The binder, a small helical protein, covers a mostly helical surface of a histidine kinase from Bacteroidota. Leucine, isoleucine and phenylalanine side chains form a hydrophobic patch there, bordered by asparagines and charged residues.

Target: MMREGLNSVPEGFKILLAEDNPINQRIAVLSLKRLGASCDIAGNGNEALIKYIENRYNLIFMDMQMPVLDGVGAAIEIREFEKNNRIEKPVWIVAVTANSFSNDREECFEAGMNDFINKPFSEFDLKRVIEKCLHSNS

Starting binder: SEAERQEARNKKSMFERVLRYSKRDYKALKESGELTEDQRRFNEKLIAMAEAGIKKQEEILAQ

Folding the sequences together gives this model.
Amino acid sequence: MMREGLNSVPEGFKILLAEDNPINQRIAVLSLKRLGASCDIAGNGNEALIKYIENRYNLIFMDMQMPVLDGVGAAIEIREFEKNNRIEKPVWIVAVTANSFSNDREECFEAGMNDFINKPFSEFDLKRVIEKCLHSNS
Amino acid sequence: SEAERQEARNKKSMFERVLRYSKRDYKALKESGELTEDQRRFNEKLIAMAEAGIKKQEEILAQ
């Protein structure tokens, strides 16, 4: 399993995890590590924006239940920045949600998010969305 | 170059919005009376990061 994870995540693939709960952060970090990936961490939407500006990421896992600047608001800000800078390869944004909300899915996609996963999520969920990101950029 | 200066202007603008959001959020949290020590340290760090980002872009633009 580890070898297959390493084979599916290319070198230099940068991931940002926007999550305020330290337990959820640790679970995600360990699960990504088993897939051969690492990530930077942002504790809320504002920190996610700062880190996005300072670094280039291929994929952002964006928790929808962050206080104040929520995942939708952060996604909107990122997409406006990409438009203003004519970014050719927009970052992939995956919504991370505790509940499946059919009406909230539409709002997420309207904000420019690319996919979603439910909490609690597995290594399989993470691998699935990472592979979709890699294939969509080919 | 002009492309680098335009990128710096765009980054500065986004840091300025983040700074405004972060100050508003921190003020509301302080006024709520529920501010913990961890929340204070996190918010002060976040504001400082946004301010440093602005200053860095201003230095680029002054060149």

All structures here are computed, and every binding outcome is inferred from them rather than measured. Each design modifies the working design, the best so far, which is initially the starting binder.

## Design 1

With E7→L/K11→H/L46→Q, the binder is expected to bind far less tightly. In its first helix, E7 loses the charge that pairs with target R56, and K11 gives up a long chain lying against target I53 and F81. In its second, a polar amide replaces the leucine beside target I50. No reliable complex emerges, so the cause is unresolved.

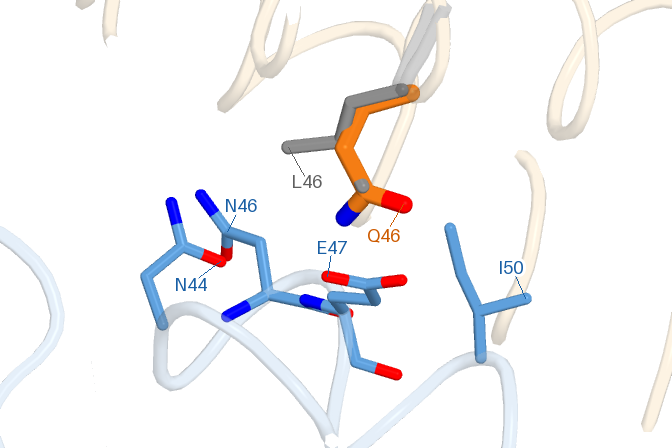
L46→Q overlaid on the earlier pose near target N46, E47 and I50, with the old side chain gray, the new one orange and target residues blue. In every panel, a dashed line is a polar contact in that particular model; the text counts only contacts that most of the models share.

## Design 2

With E7→K/S22→A/K30→E in place, the modelled binder plausibly binds much worse. Binder S22 only grazes target N46, and K30 has no stable partner. K7 could repel target R56, but the variant's placement is too uncertain to tell.

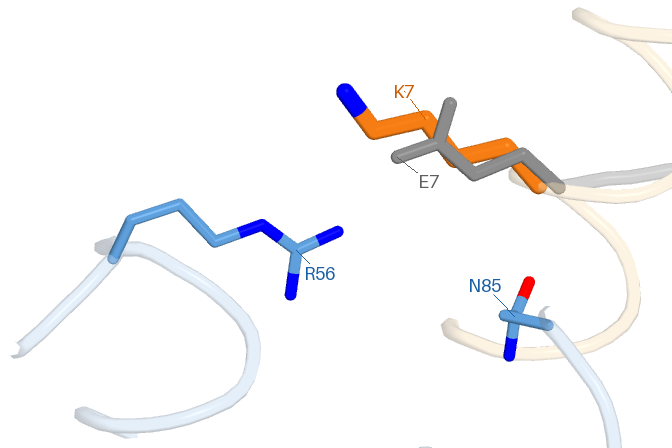
E7→K overlaid on the earlier pose near target R56 and N85.

## Design 3

The predicted affinity conferred by M14→Q/Y21→E/S22→L trails far behind the working design's. Binder M14 nestles among target L49, I53, E77 and F81, a largely nonpolar site that may suit glutamine poorly. Y21→E puts an acid where a hydrogen bond to target E77 was. Without a dependable pose, both explanations remain guesses.

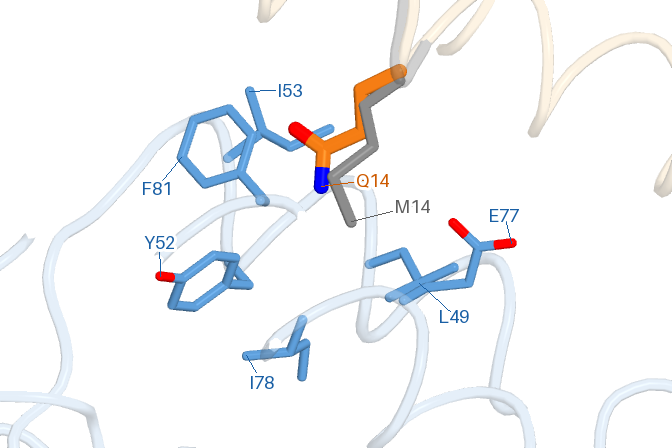
M14→Q overlaid on the earlier pose among target L49, I53, E77 and F81.

## Design 4

If E7→R/M14→K were made, predicted binding would probably be severely compromised. Arginine would face the like charge of target R56, and lysine would bring charge into methionine's hydrophobic site. Either could explain why the binder finds no settled position.

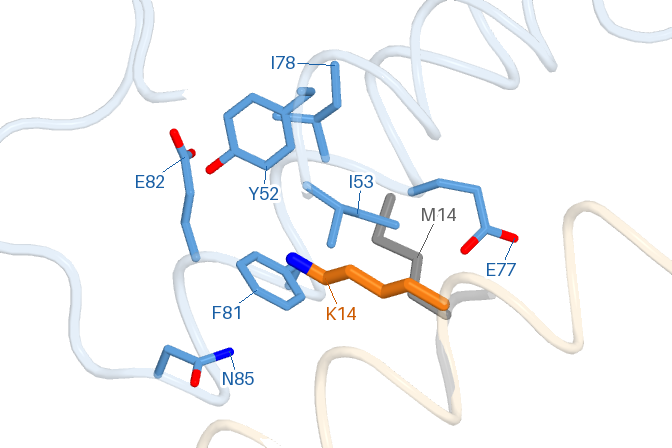
M14→K overlaid on the earlier pose near target I53, E77 and F81.

## Design 5

Next comes N10→M/V18→W/Y21→R, giving a binder predicted to be far looser. Methionine cannot keep N10's hydrogen bond to target N85, and tryptophan may crowd V18's place against target N46, L49 and I50. Arginine could in principle pair with target E77, but no trustworthy pose supports that.

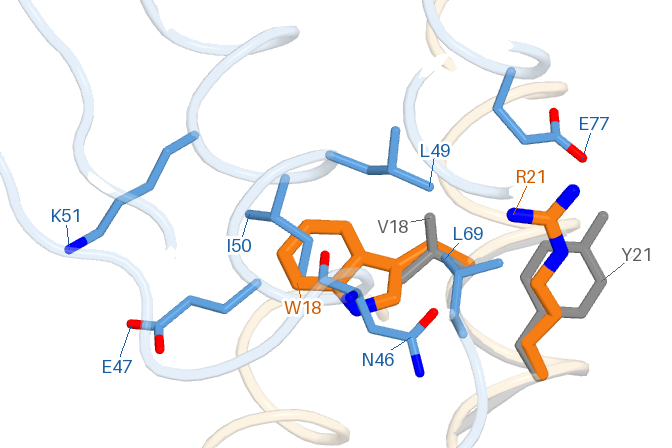
V18→W and Y21→R overlaid on the earlier pose near target N46, L49, I50 and E77.

## Design 6

Against the working design, K11→W/F15→K/R17→H likely loses heavily on predicted binding. Together they add bulk beside target F81, remove the ring covering target I50 and I53, and give up the arginine paired with target E77. The complex is too uncertain to apportion blame.

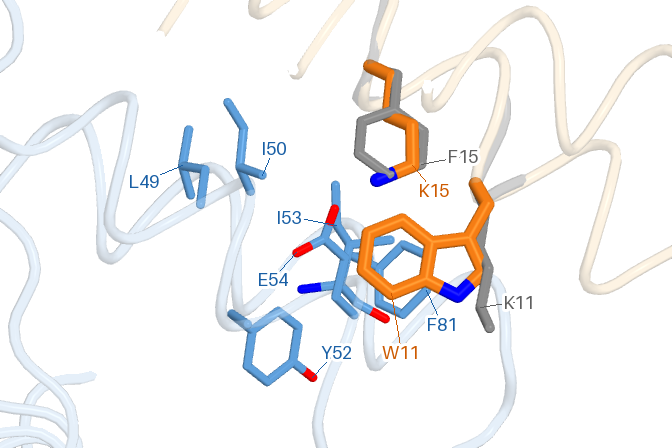
K11→W and F15→K overlaid on the earlier pose near target I50, I53 and F81.

## Design 7

With E7→Q/K11→L/L46→W, the binder is expected to bind much more weakly, and it cannot be placed reliably. Glutamine gives up the salt bridge to target R56, while leucine shortens the side chain beside target I53 and F81. Tryptophan may be too large for the old leucine's space against target N46, E47 and I50.

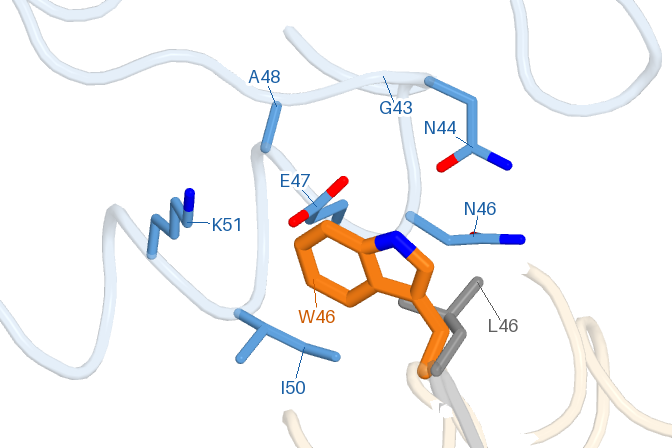
L46→W overlaid on the earlier pose near target N46, E47 and I50.

## Design 8

Carrying K11→E/F15→L/F42→Y, the modelled binder plausibly binds worse. E11 still touches target I53 and F81 and adds a salt bridge to R56, while L15 stays against target I50 and I53. In the second helix, Y42 hydrogen-bonds to target E47 but lacks phenylalanine's contact with G43 and N44. New polar bonds evidently do not guarantee a gain.

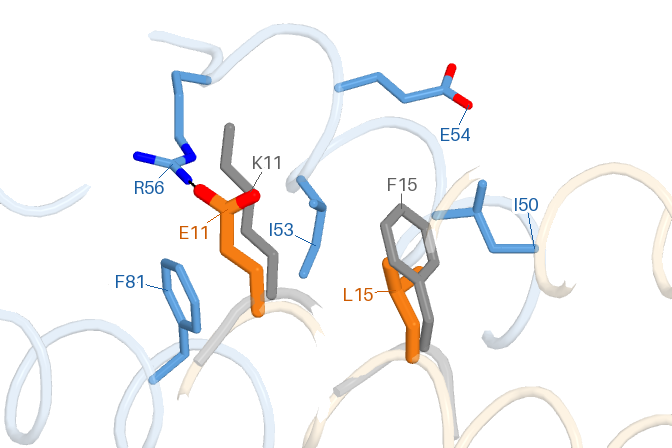
K11→E and F15→L near target I50, I53, R56 and F81.

## Design 9

The computed affinity with F42→K trails that of the working design. The phenyl ring rests on target G43, N44 and E47, whereas lysine finds no lasting partner despite the nearby acid. Binder F15 also loses target I50, suggesting that the ring steadies the wider interface.

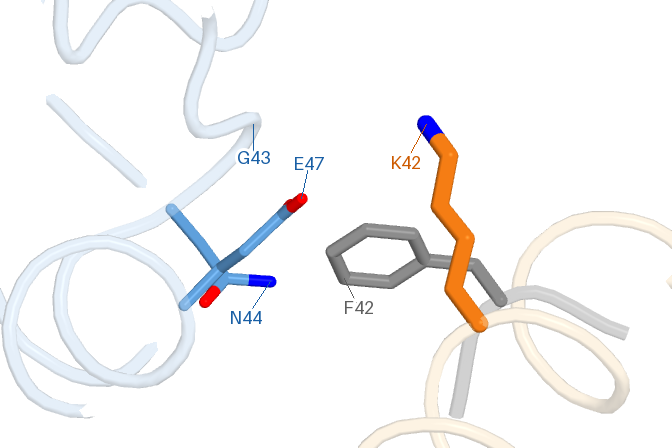
F42→K beside target G43, N44 and E47.

## Design 10

If K11→E alone were made, predicted binding would probably suffer greatly, with no credible pose remaining. Lysine's long hydrocarbon stem may suit target I53 and F81 better than a shorter acid does. Design 8 includes this substitution and fares less badly, so its cost seems to depend on context.

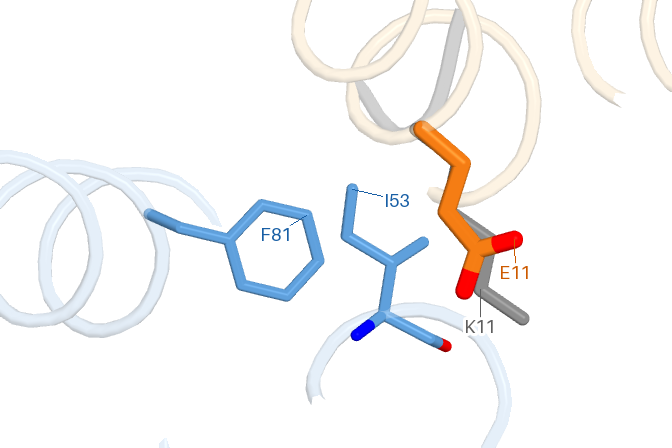
K11→E overlaid on the earlier pose beside target I53 and F81.

## Design 11

Evaluating E7→Y/N10→Q/K11→T gives a binder predicted to be much looser. The acid paired with target R56 disappears, the amide bonded to target N85 lengthens, and a short side chain faces target I53 and F81. The uncertain complex cannot separate these effects.

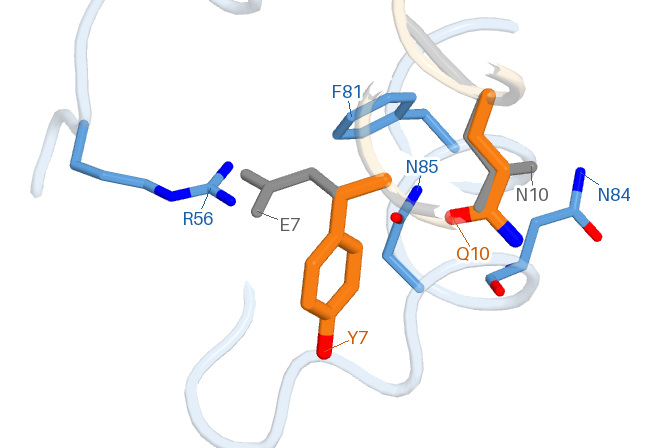
N10→Q and E7→Y overlaid on the earlier pose near target R56, F81 and N85.

## Design 12

Against the working design, Y21→L likely loses on predicted binding. Tyrosine hydrogen-bonds to target E77, whereas leucine merely brushes target N46. The smaller side chain apparently cannot reach its predecessor's partner.

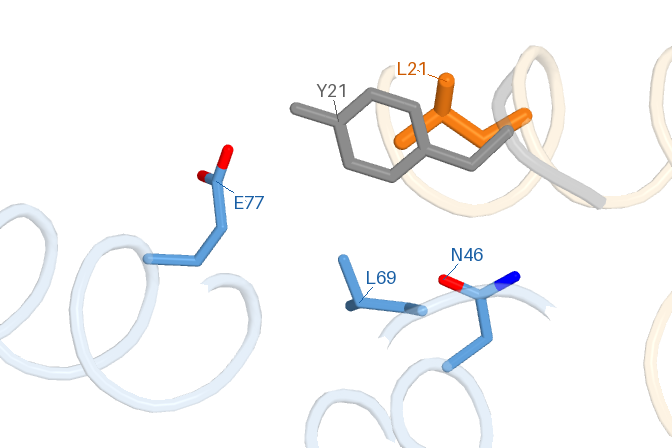
Y21→L near target N46, L69 and E77.

## Design 13

With Y21→W/S22→T, the binder is expected to bind far more tightly, and this becomes the working design. W21 lays its broad ring against target E77 in place of tyrosine's hydrogen bond, and T22 turns serine's faint contact with target N46 into a hydrogen bond. Neither substitution is tested alone, so they share the credit.

Elsewhere, binder K45 gains a salt bridge to target E47. Binder E7 loses its bridge to target R56, and binder L46 lets go of target N46 and I50, so those contacts appear dispensable here.

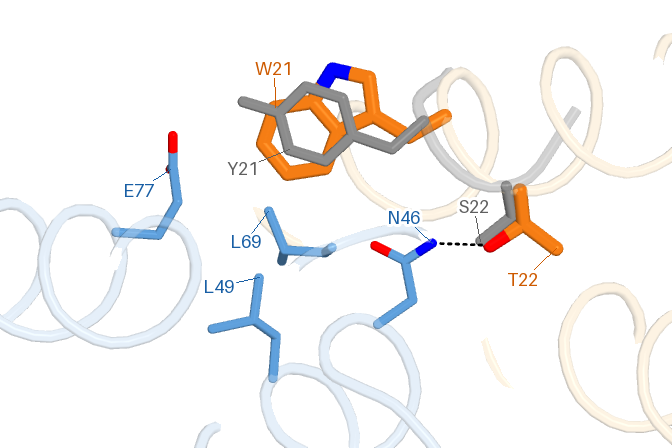
Y21→W and S22→T near target N46, L49, L69 and E77.

## Design 14

With E7→Y/K11→Y in place, the modelled binder plausibly binds far worse and has no dependable pose. E7 now only skims target N85, while K11 still lies against target I53 and F81. Two rigid rings may fit poorly where flexible chains sat.

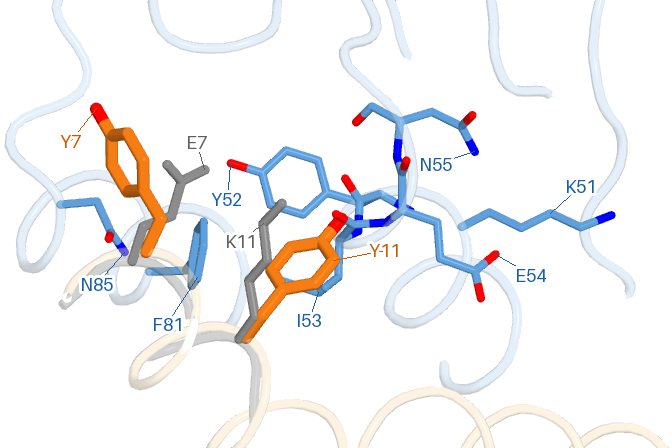
K11→Y and E7→Y overlaid on the earlier pose near target I53, F81 and N85.

## Design 15

The predicted affinity conferred by F42→K falls short of the current working design's. Lysine again fails to replace the ring's contacts with target G43, N44 and E47, and binder K45 loses its salt bridge to E47. Positive charge seems a poor substitute for a flat surface here.

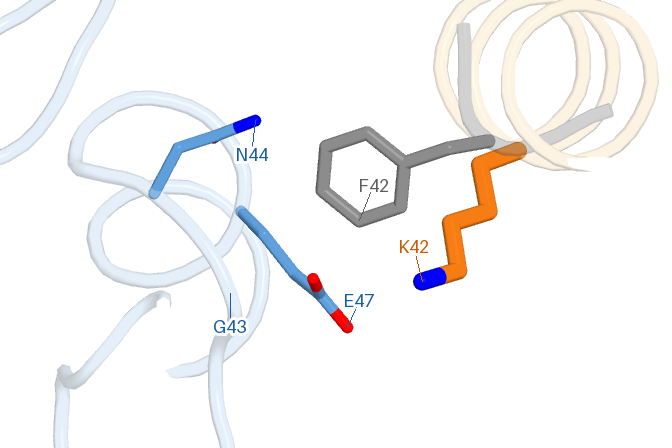
F42→K near target G43, N44 and E47.

## Design 16

If F42→Y were made, predicted binding would probably improve, so it joins the working design. Tyrosine keeps a ring against target N44 and E47 and adds hydrogen bonds to E47 and the backbone of G43 and N44. This isolated gain suggests that its companion substitutions, or the older background, hold design 8 back.

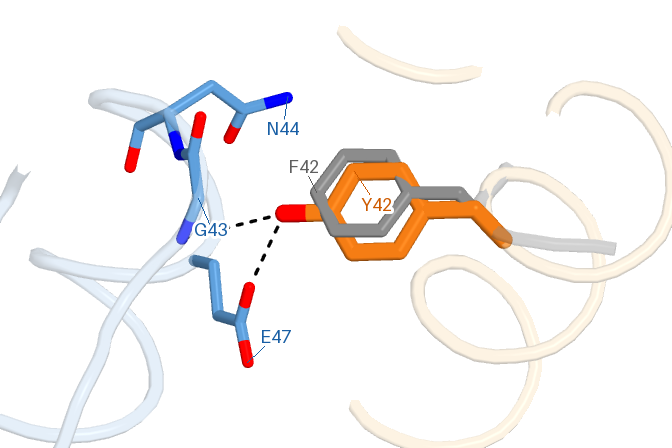
F42→Y against target G43, N44 and E47.

## Design 17

Next is E37→P, giving a binder predicted to be about as tight as the working design. Neither residue at this second-helix position engages the target steadily, which fits the tie. The substitution is not kept.

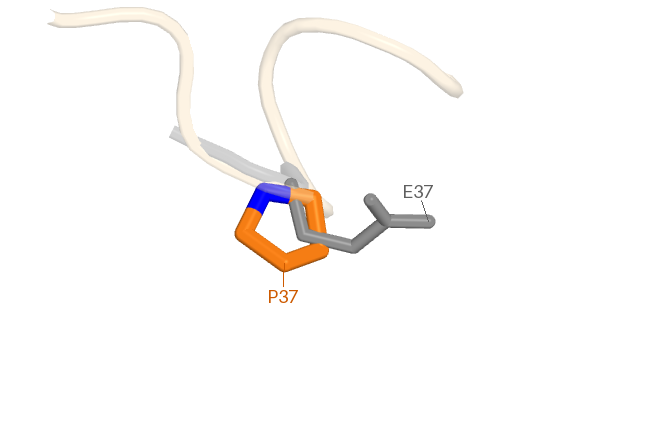
E37→P, with no target residue close enough to be drawn.

## Design 18

Against the working design, E7→N/M49→Q likely ties on predicted binding. N7 only brushes target F81 and N85, and Q49 keeps methionine's contact with target I50. Binder L46 regains I50 without evident benefit, and neither substitution is retained.

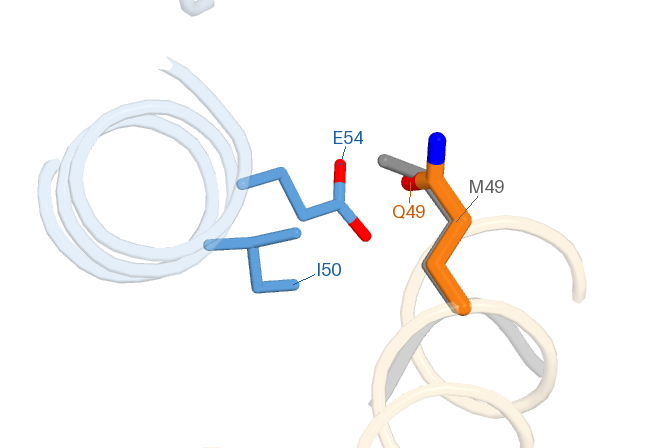
M49→Q near target I50 and E54.

## Design 19

With E7→L/E31→D/M49→E, the binder is expected to bind more tightly, and all three are kept. L7 rests against target F81 and N85, where glutamate only skimmed N85. Position 31 has no stable target contact either way. E49 keeps the contact with target I50 but brings a like charge close to target E47. Leucine's added packing is a plausible source of the gain, though no variant isolates it.

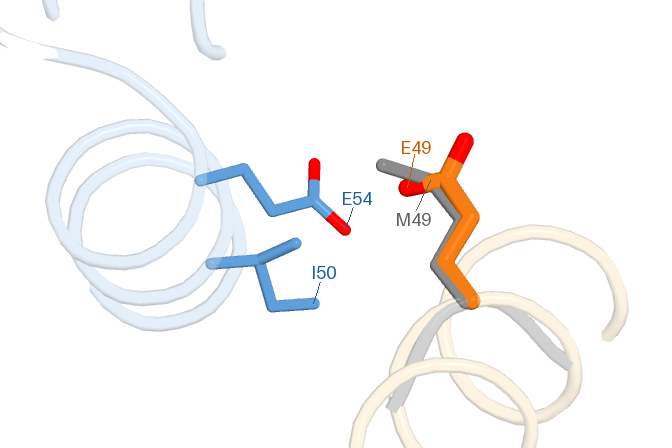
M49→E near target I50 and E54.

## What the target wants

Design 19 is the overall best, with a confidently modelled interface and much stronger predicted binding than the start. It carries E7→L/Y21→W/S22→T/E31→D/F42→Y/M49→E.

Final binder: SEAERQLARNKKSMFERVLRWTKRDYKALKDSGELTEDQRRYNEKLIAEAEAGIKKQEEILAQ

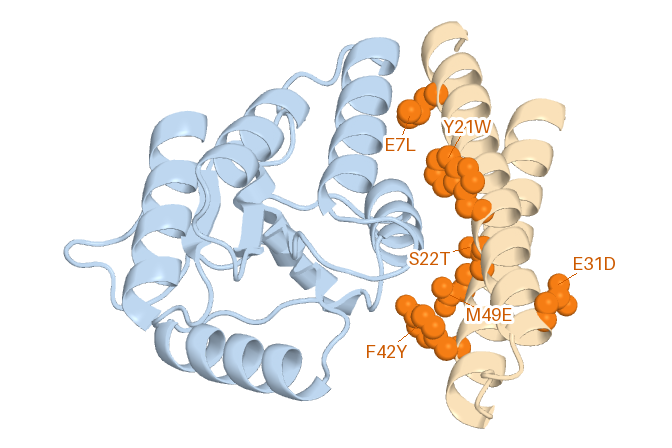
The final complex, with the target pale blue, the binder pale orange and side chains that differ from the start as orange spheres.

The predictions favor nonpolar coverage of target L49, I50, I53 and F81 by the binder's M14, F15, V18 and the stem of K11, with L7 at the edge. Around these, binder N10 hydrogen-bonds to target N85 and R17 pairs with target E77. Of these positions, only 11 is tested alone.

The clearest gains come from tryptophan at binder position 21, against target L69 and E77, together with threonine at 22, bonded to target N46, and from tyrosine at 42, offering target G43 and E47 both a ring and a hydroxyl. Binder position 49 tolerates polar side chains that still reach target I50.

The predictions argue against glutamate at binder position 11, leucine at 21 and lysine at 42. More tentatively, since these changes come only in groups, they disfavor polar residues at 14 and 15 and bulky rings at 11, 18 and 46.